The starting design is a 68-residue helical minibinder against a Prevotellaceae 2-amino-4-hydroxy-6-hydroxymethyldihydropteridine pyrophosphokinase.

Target: MLFLSIFTNFAQQRTKKATIVTKIIISLGSNTFPEQHIEQAICLLRQAFGELMVTRQLWTEPIGMESSCKFLNMLVMVSSARSMQQVQEELKRIEVLCGRKPEDKVKGTVVVDADLLLYNGTRCHLNDWQRDYVKILMAELDASYADFSASSDIV

Starting design: SRPGETAAERRARVARKYGLDEAEYERGERLVDIVWNAGDPQAAYESFSPADQTILMRQLLAEIELLQ

This is the structural model for those sequences.
């Protein structure tokens, strides 16, 4: 009986731990020195969240902007035990560290946008999910995630 | 966990806390896997030698701490 009591405790905690580590998908975008700023954002995300799965980067046309500056966009996937609020606060911090300033908004300047798109099955920034680049890169992430999960099961 | 400690270092420290050397920890991982996949974990445990029962009990305690 002592074994079963300890094993049951272990099994409950193991199952609980597996459910609190969640899949997070983040959108990165920049229209200002975007290759350099996107690379800086990736480095900061790796420091904050550890190992990242990254997509290719796509050039996109700005939506509704007077400027003709193009955006560079990509997605990043990570597993994390942080809460949704903790993730969002970290993304805001990364935007500031990359150089985001209050006056950027009126100038149409985007140094780095780092937006939470998915947290444990919950979609955020729903308008972005309708953009073609998001659909394309989400499909890329889904294929990569399936391969990663299969490799983890072998080890 | 301690600042700057790798996952491997933490596992070794916790294993030592519960009296497991490296070889015993590796065997403990296999024993946990056996009972995890057993249809009757108590019966599987009872089939182990006394030495393996001891390793498994220590391993479960270490794993519980490592999950925290």
């Amino acid at each position: 009986m002592l074994f079963l009591s300890i094993f049951t405790n272990f099994a409950q905690q193991r199952t609980k731990k597996a459910t609190i580590v969640t899949k997070i998908i983040i959108s990165l975008g920049s229209n200002t020195f975007p290759e350099q700023h996107i690379e800086q954002a990736i480095c900061l995300l790796r420091q904050a969240f550890g190992e990242l799965m990254v997509t290719r980067q796509l050039w996109t046309e700005p939506i509704g902007m007077e400027s003709s500056c193009k955006f560079l966009n990509m997605l990043v996937m990570v597993s994390s035990a942080r809460s949704m609020q903790q993730v969002q606060e970290e993304l805001k911090r990364i935007e500031v560290l990359c150089g985001r300033k209050p006056e950027d908004k009126v100038k149409g300047t985007v140094v780095v946008d780092a937006d939470l798109l998915l947290y444990n099955g919950t979609r955020c920034h729903l308008n972005d999910w309708q953009r073609d680049y998001v659909k394309i890169l989400m499909a890329e992430l889904d294929a990569s995630y399936a391969d990663f999960s299969a490799s983890s099961d072998i080890v | 966990s301690r600042p700057g400690e790798t996952a491997a270092e933490r596992r070794a420290r916790v294993a030592r806390k519960y009296g497991l050397d490296e070889a015993e920890y590796e065997r403990g991982e296999r024993l946990v896997d056996i009972v995890w996949n057993a249809g009757d974990p108590q019966a599987a445990y009872e089939s182990f030698s006394p030495a393996d029962q001891t390793i498994l009990m220590r391993q479960l305690l270490a794993e519980i701490e490592l999950l925290q």

Binder helices 2 to 4 cradle the target's N-terminal helix, mainly its hydrophobic F3, I6, F7 and F10. All structures and binding effects here are model predictions, not experimental findings.

## Variant 1: L56->M/L67->K

Binder L56 touches target F3, while L67 lies against target F10, Q13, R14 and K17. Our calculations indicate that the pair disfavors complex formation. No reliable pose emerges; a lysine beside target R14 and K17 may be repelled. The starting design remains the working design.

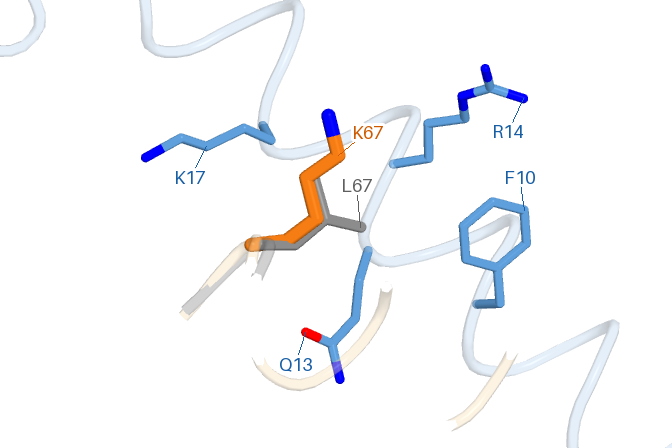
L67->K overlaid on the earlier pose near target F10, Q13, R14 and K17, with the old side chain gray, the new orange and target residues blue. In every panel, a dashed line is a polar contact in that particular model; only those that persist from model to model count as bonds in the text.

## Variant 2: V32->I/Y45->W

Binder V32 contacts target F10, and Y45 contacts target F3. These mutations are expected to leave the complex about as strong, and are not kept. Both larger side chains retain their partners without finding more, while three contacts elsewhere lapse.

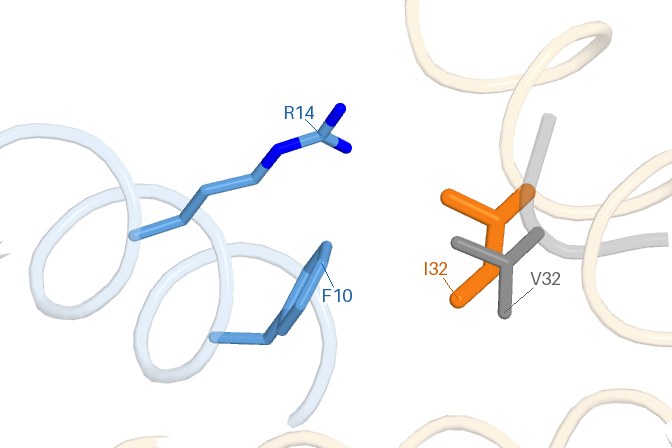
V32->I with target F10 and R14.

## Variant 3: L60->W/L61->F

Binder L60 sits among target F3, I6, F7 and F10, with L61 against target I6. This variant is predicted to stick far worse than the working design. Its placement is uncertain, perhaps because aromatic rings overfill a snug core.

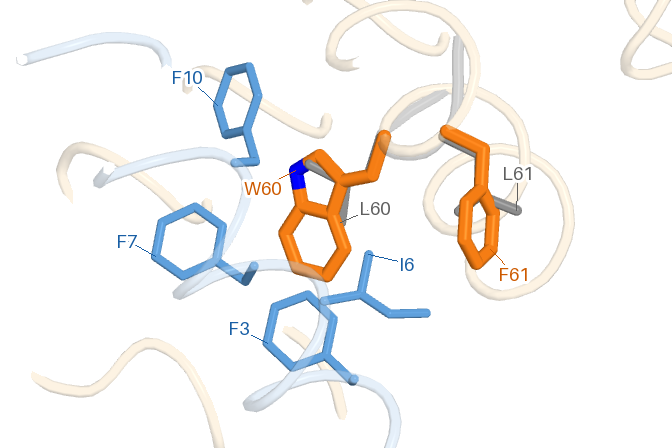
L60->W/L61->F overlaid on the earlier pose, with target F3, I6, F7 and F10.

## Variant 4: P3->L/G4->F

Neither residue, in the binder's N-terminal loop, has a lasting target contact. The mutations tighten the modelled hold, and this becomes the working design. L3 nestles among target I25, M138, L141, D142 and Y145, and F4 meets target L118, R123 and W129. Binder S1 and E5 gain hydrogen bonds to target D142 and K23, respectively. Burying two hydrophobic side chains likely creates a second anchor.

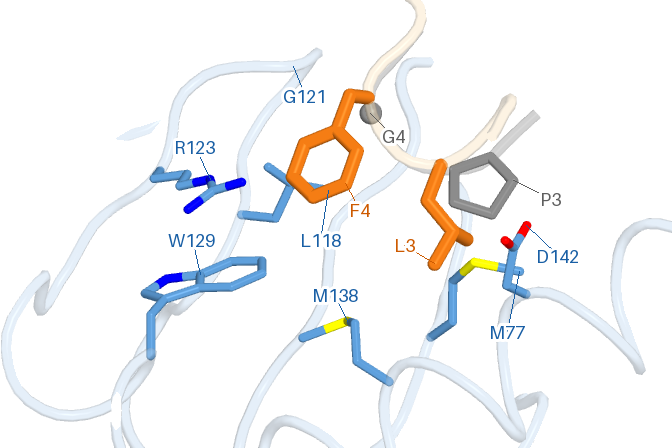
P3->L/G4->F near target L118, W129 and M138, with the old binder overlaid on the new pose.

## Variant 5: F4->K/L61->A

Binder F4 rests on target L118, R123 and W129, and L61 on target I6. By the model's reckoning, this is a weaker binder than the working design. Neither replacement keeps a stable contact, the pose moves, and binder L3 loses target I25 and L141. Lost hydrophobic burial at either site could be responsible.

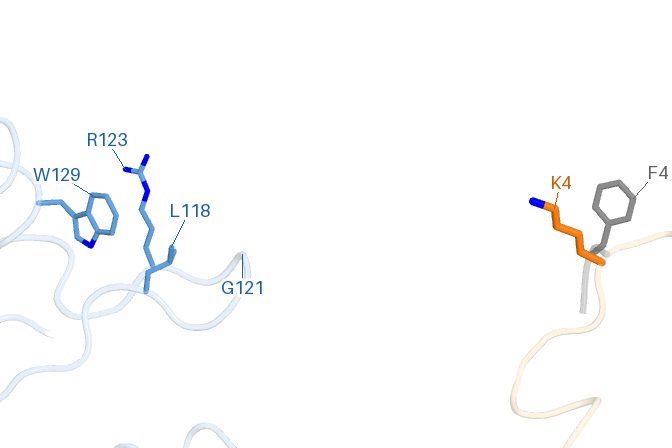
F4->K with target L118, R123 and W129.

## Variant 6: R2->L/L67->W

Binder R2 touches target Y145; L67 contacts target F10, Q13, R14 and the K17 backbone. With these mutations the model suggests better binding, and both are carried forward. L2 keeps Y145 and adds a backbone hydrogen bond to target K23, W67 reaches target A18, and binder D33 forms a salt bridge with target R14. The broad indole may help by covering the end of the target helix.

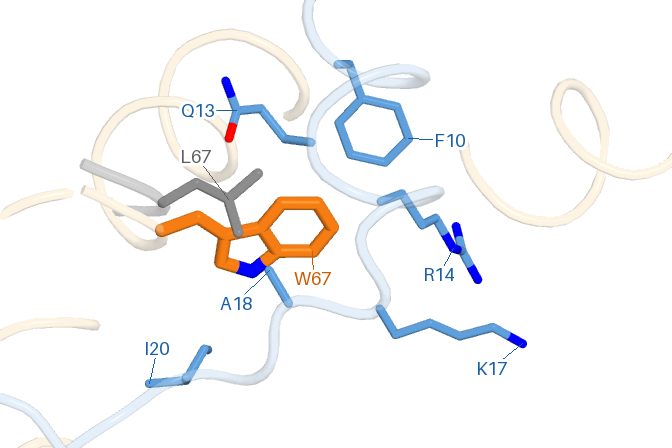
L67->W with target F10, Q13, R14 and A18.

## Variant 7: L3->Y/L60->N

Binder L3 fills the pocket around target I25, M77 and M138, and L60 the center of the helical interface. Calculations indicate that the pair strongly disfavors complex formation. No dependable pose is found. Tyrosine may crowd its pocket, and asparagine would bury a polar amide among hydrocarbons.

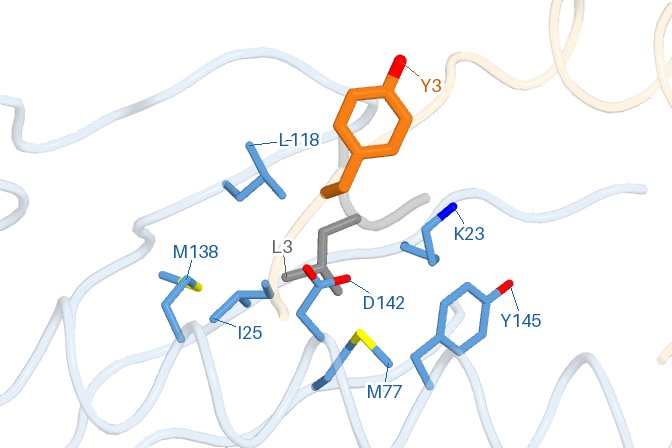
L3->Y overlaid on the earlier pose, with target I25, M77, M138 and Y145.

## Variant 8: K17->F/Y45->R

Binder K17 forms a salt bridge with target D153, and Y45 touches target F3. The changes are expected to weaken the complex. F17 finds no regular partner; R45 still reaches F3, but binder V35 no longer does. Losing the charge pair is one plausible cost.

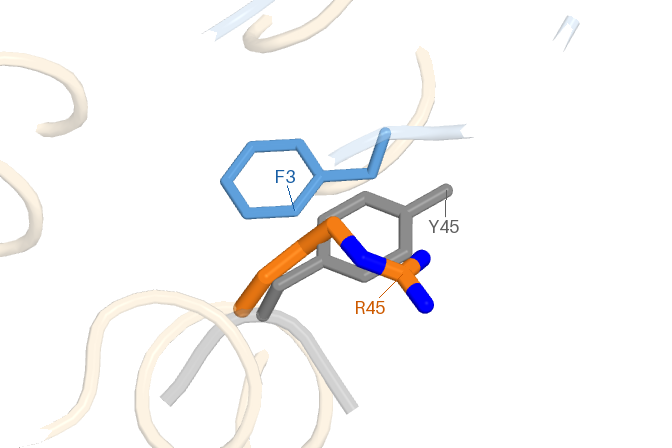
Y45->R with target F3.

## Variant 9: A7->S/Y45->L

Binder A7 makes a backbone hydrogen bond with target N120, while Y45 rests on target F3. The variant is predicted to stick less well than the working design. Both contacts survive, although binder V35 again loses F3. The contacts offer little further explanation.

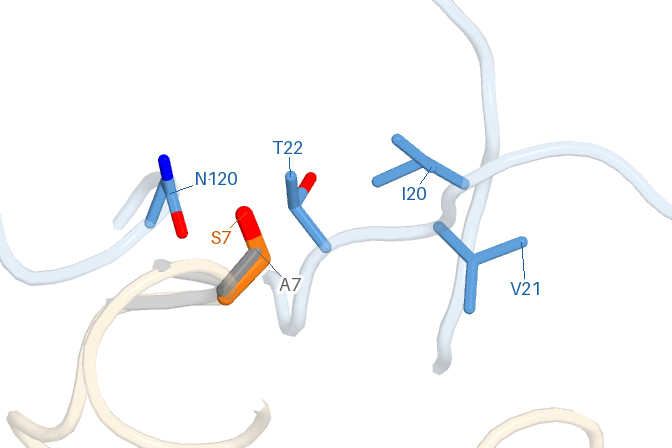
A7->S with target T22 and N120.

## Variant 10: V35->T/E65->D

Binder V35 touches target F3 and F7, and E65 sits near the similarly charged target D153. The computed hold stays about as it was, and the working design stands. Threonine, shaped like valine, keeps both contacts, and aspartate preserves the likely repulsion. Binder W67 loses target A18.

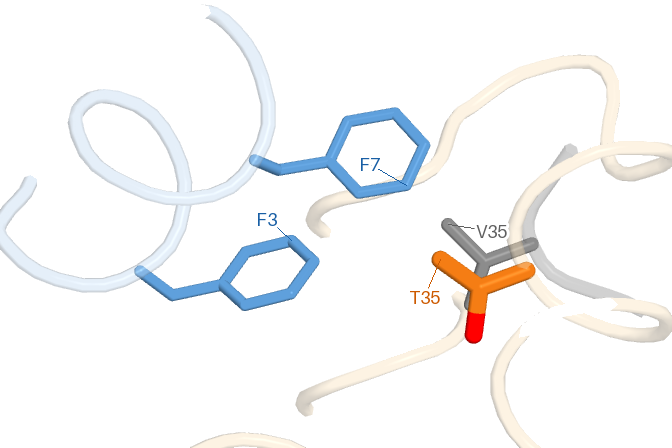
V35->T with target F3 and F7.

## Variant 11: A7->N/I64->M

Binder A7 bonds to target N120 through the backbone, and I64 contacts target N9 and F10. The model reckons this a stronger binder, making it the working design. N7 keeps the backbone bond, packs against target T22 and N120, and hydrogen-bonds to T22. The longer M64 also reaches target Q13. These gains apparently outweigh losses elsewhere, including binder D33's salt bridge.

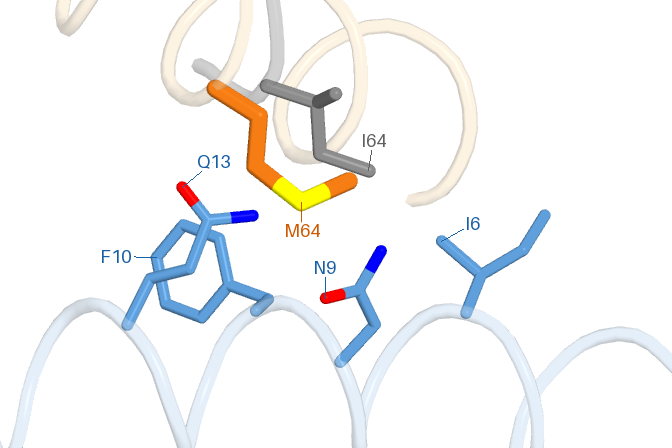
I64->M with target I6, N9, F10 and Q13.

## Variant 12: P41->L/Q68->H

Binder P41 contacts target F3 and F7, while Q68 grazes target V21 and S79. With these mutations, predicted binding is worse. L41 trades F3 for target L4, and H68 makes no lasting contact. Binder L60 loses target F3 and W67 loses target T19 and I20, which may loosen both ends of the helical interface.

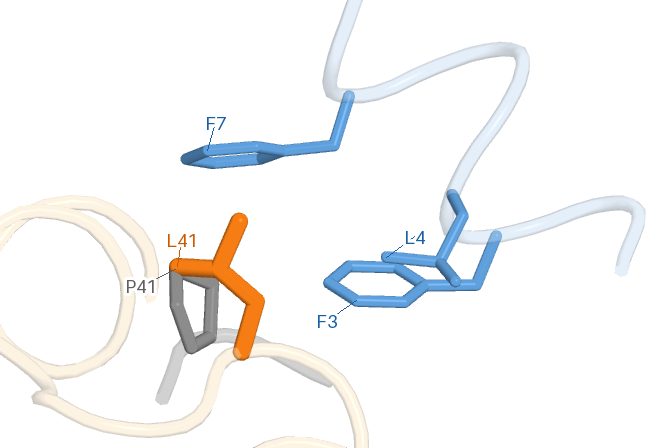
P41->L with target F3, L4 and F7.

## Variant 13: P41->F/Y45->M

Binder P41 and Y45 both touch target F3, and P41 also meets target F7. Our calculations find the pair roughly neutral, so it is not adopted. F41 contacts target L4 and F7, and M45 keeps F3. Binder V35 and L60 both lose F3, so those losses alone probably do not explain the earlier declines.

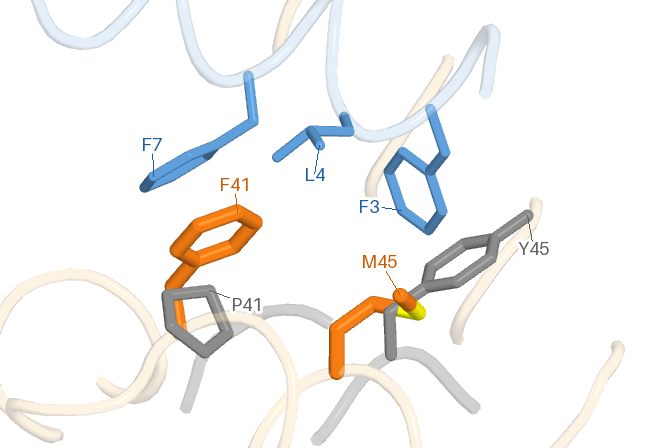
P41->F/Y45->M with target F3, L4 and F7.

## Variant 14: L2->R/L3->P

These mutations restore two starting residues where binder L2 touches target Y145 and L3 occupies the pocket by target I25 and M138. They are expected to weaken the complex greatly. The pose shifts, moving the loop toward target C124, H125 and L126, and binder F4 loses target L118 and R123. New backbone hydrogen bonds seem a poor substitute for buried leucine.

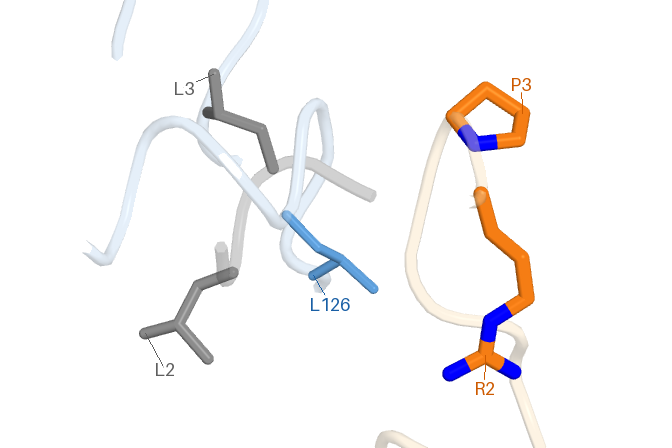
L2->R/L3->P near target L126, with the old binder overlaid on the new pose.

## Variant 15: S1->L/L3->V

Binder S1 hydrogen-bonds to target D142, beside the pocket holding binder L3. This variant is predicted to stick much worse than the working design. L1 merely packs against D142, and V3 keeps target I25 and M138 but misses L141 and Y145. Despite new backbone bonds to D142, the missing hydroxyl or an underfilled pocket may be costly.

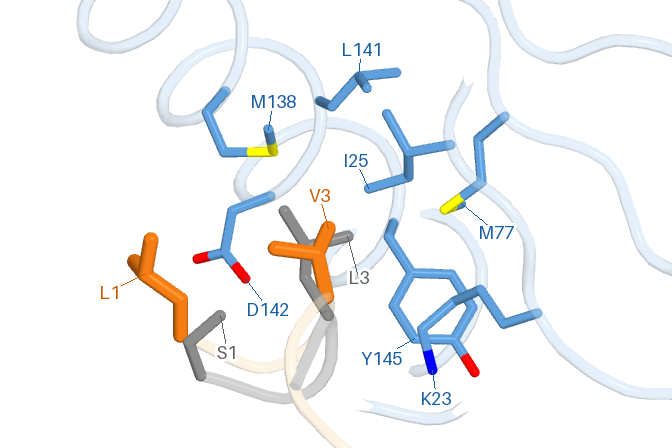
S1->L/L3->V with target I25, M138, L141, D142 and Y145.

## Variant 16: E26->R/I55->F

Binder E26, in helix 2, and I55, in helix 4, have no persistent target contacts. The mutations leave the modelled hold tighter, and both enter the working design. Neither new residue engages the target, so contacts do not explain the gain.

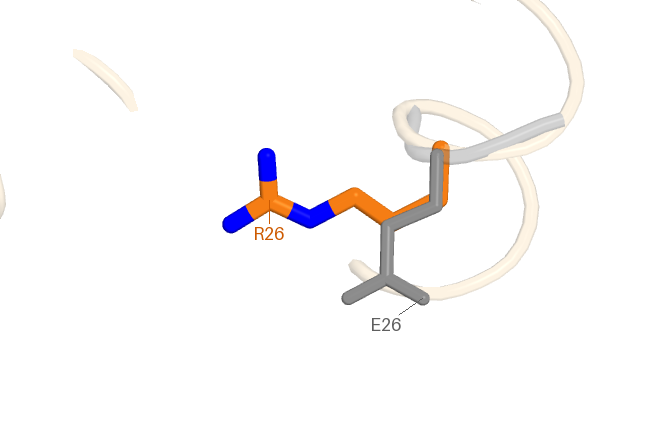
E26->R, with no target residue close enough to draw.

## Variant 17: F4->Y/M64->S

Binder F4 contacts target L118, R123 and W129, and M64 covers target N9, F10 and Q13. By the model's reckoning, this is a far weaker binder. Y4 loses R123, S64 only brushes its neighbors, and binder L66 loses its backbone bond to target V21. Either the added hydroxyl at 4 or the lost bulk at 64 could be the cause.

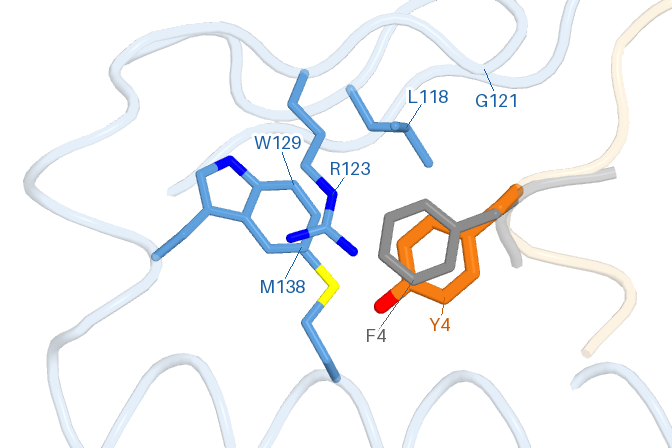
F4->Y with target L118, R123 and W129.

## Variant 18: N7->D/Y45->F

Binder N7 hydrogen-bonds to target T22 and N120, and Y45 touches target F3. With these changes, the model suggests poorer binding. Both replacements keep their contacts, though binder L66's bond to target V21 disappears. Partly burying a charge at 7 might be unfavorable, but the cause is unclear.

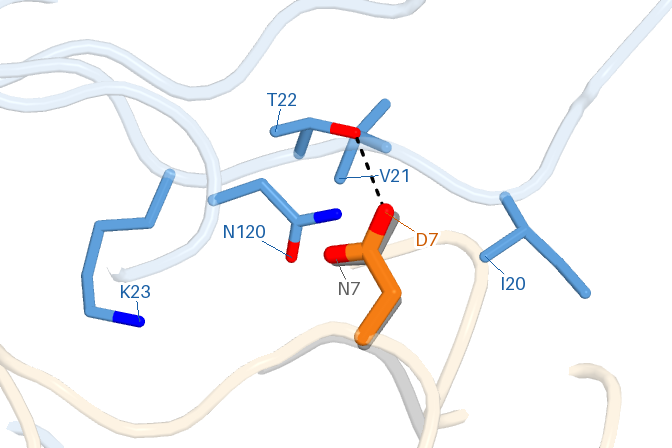
N7->D with target T22, K23 and N120.

## What the target wants

The best design is variant 16, carrying R2->L/P3->L/G4->F/A7->N/E26->R/I55->F/I64->M/L67->W. Its interface is confidently modelled, and it is predicted to bind far better than the start.

Final design: SLLFETNAERRARVARKYGLDEAEYRRGERLVDIVWNAGDPQAAYESFSPADQTFLMRQLLAEMELWQ

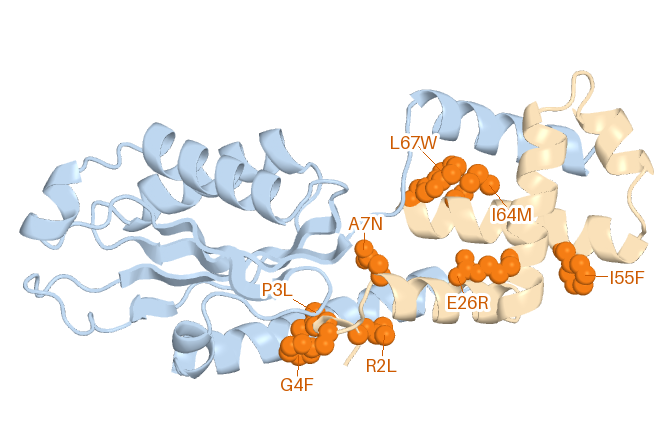
The final complex, with the target pale blue, the binder pale orange and side chains changed from the start as orange spheres.

The predictions favor two hydrophobic anchors, although paired mutations leave individual contributions uncertain. One cradles target F3, I6, F7 and F10 with binder V32, V35, W36, L56, M57, L60 and L61, extended by long M64 and aromatic W67. The other is the binder's N-terminal loop, with leucine at 3 against target I25 and M138, phenylalanine at 4 against target L118 and W129, and leucine at 2 on target Y145.

Around these anchors, the favored designs pair binder S1 with target D142, a neutral amide at binder 7 with target T22, and binder K17 with target D153. Binder positions 32, 35, 41 and 45 tolerate some substitutions, with no predicted gain. The predictions argue against resizing binder L3, placing bulky or polar residues at 60, adding polarity at 4, shrinking 61 or 64, and putting a positive charge at 67.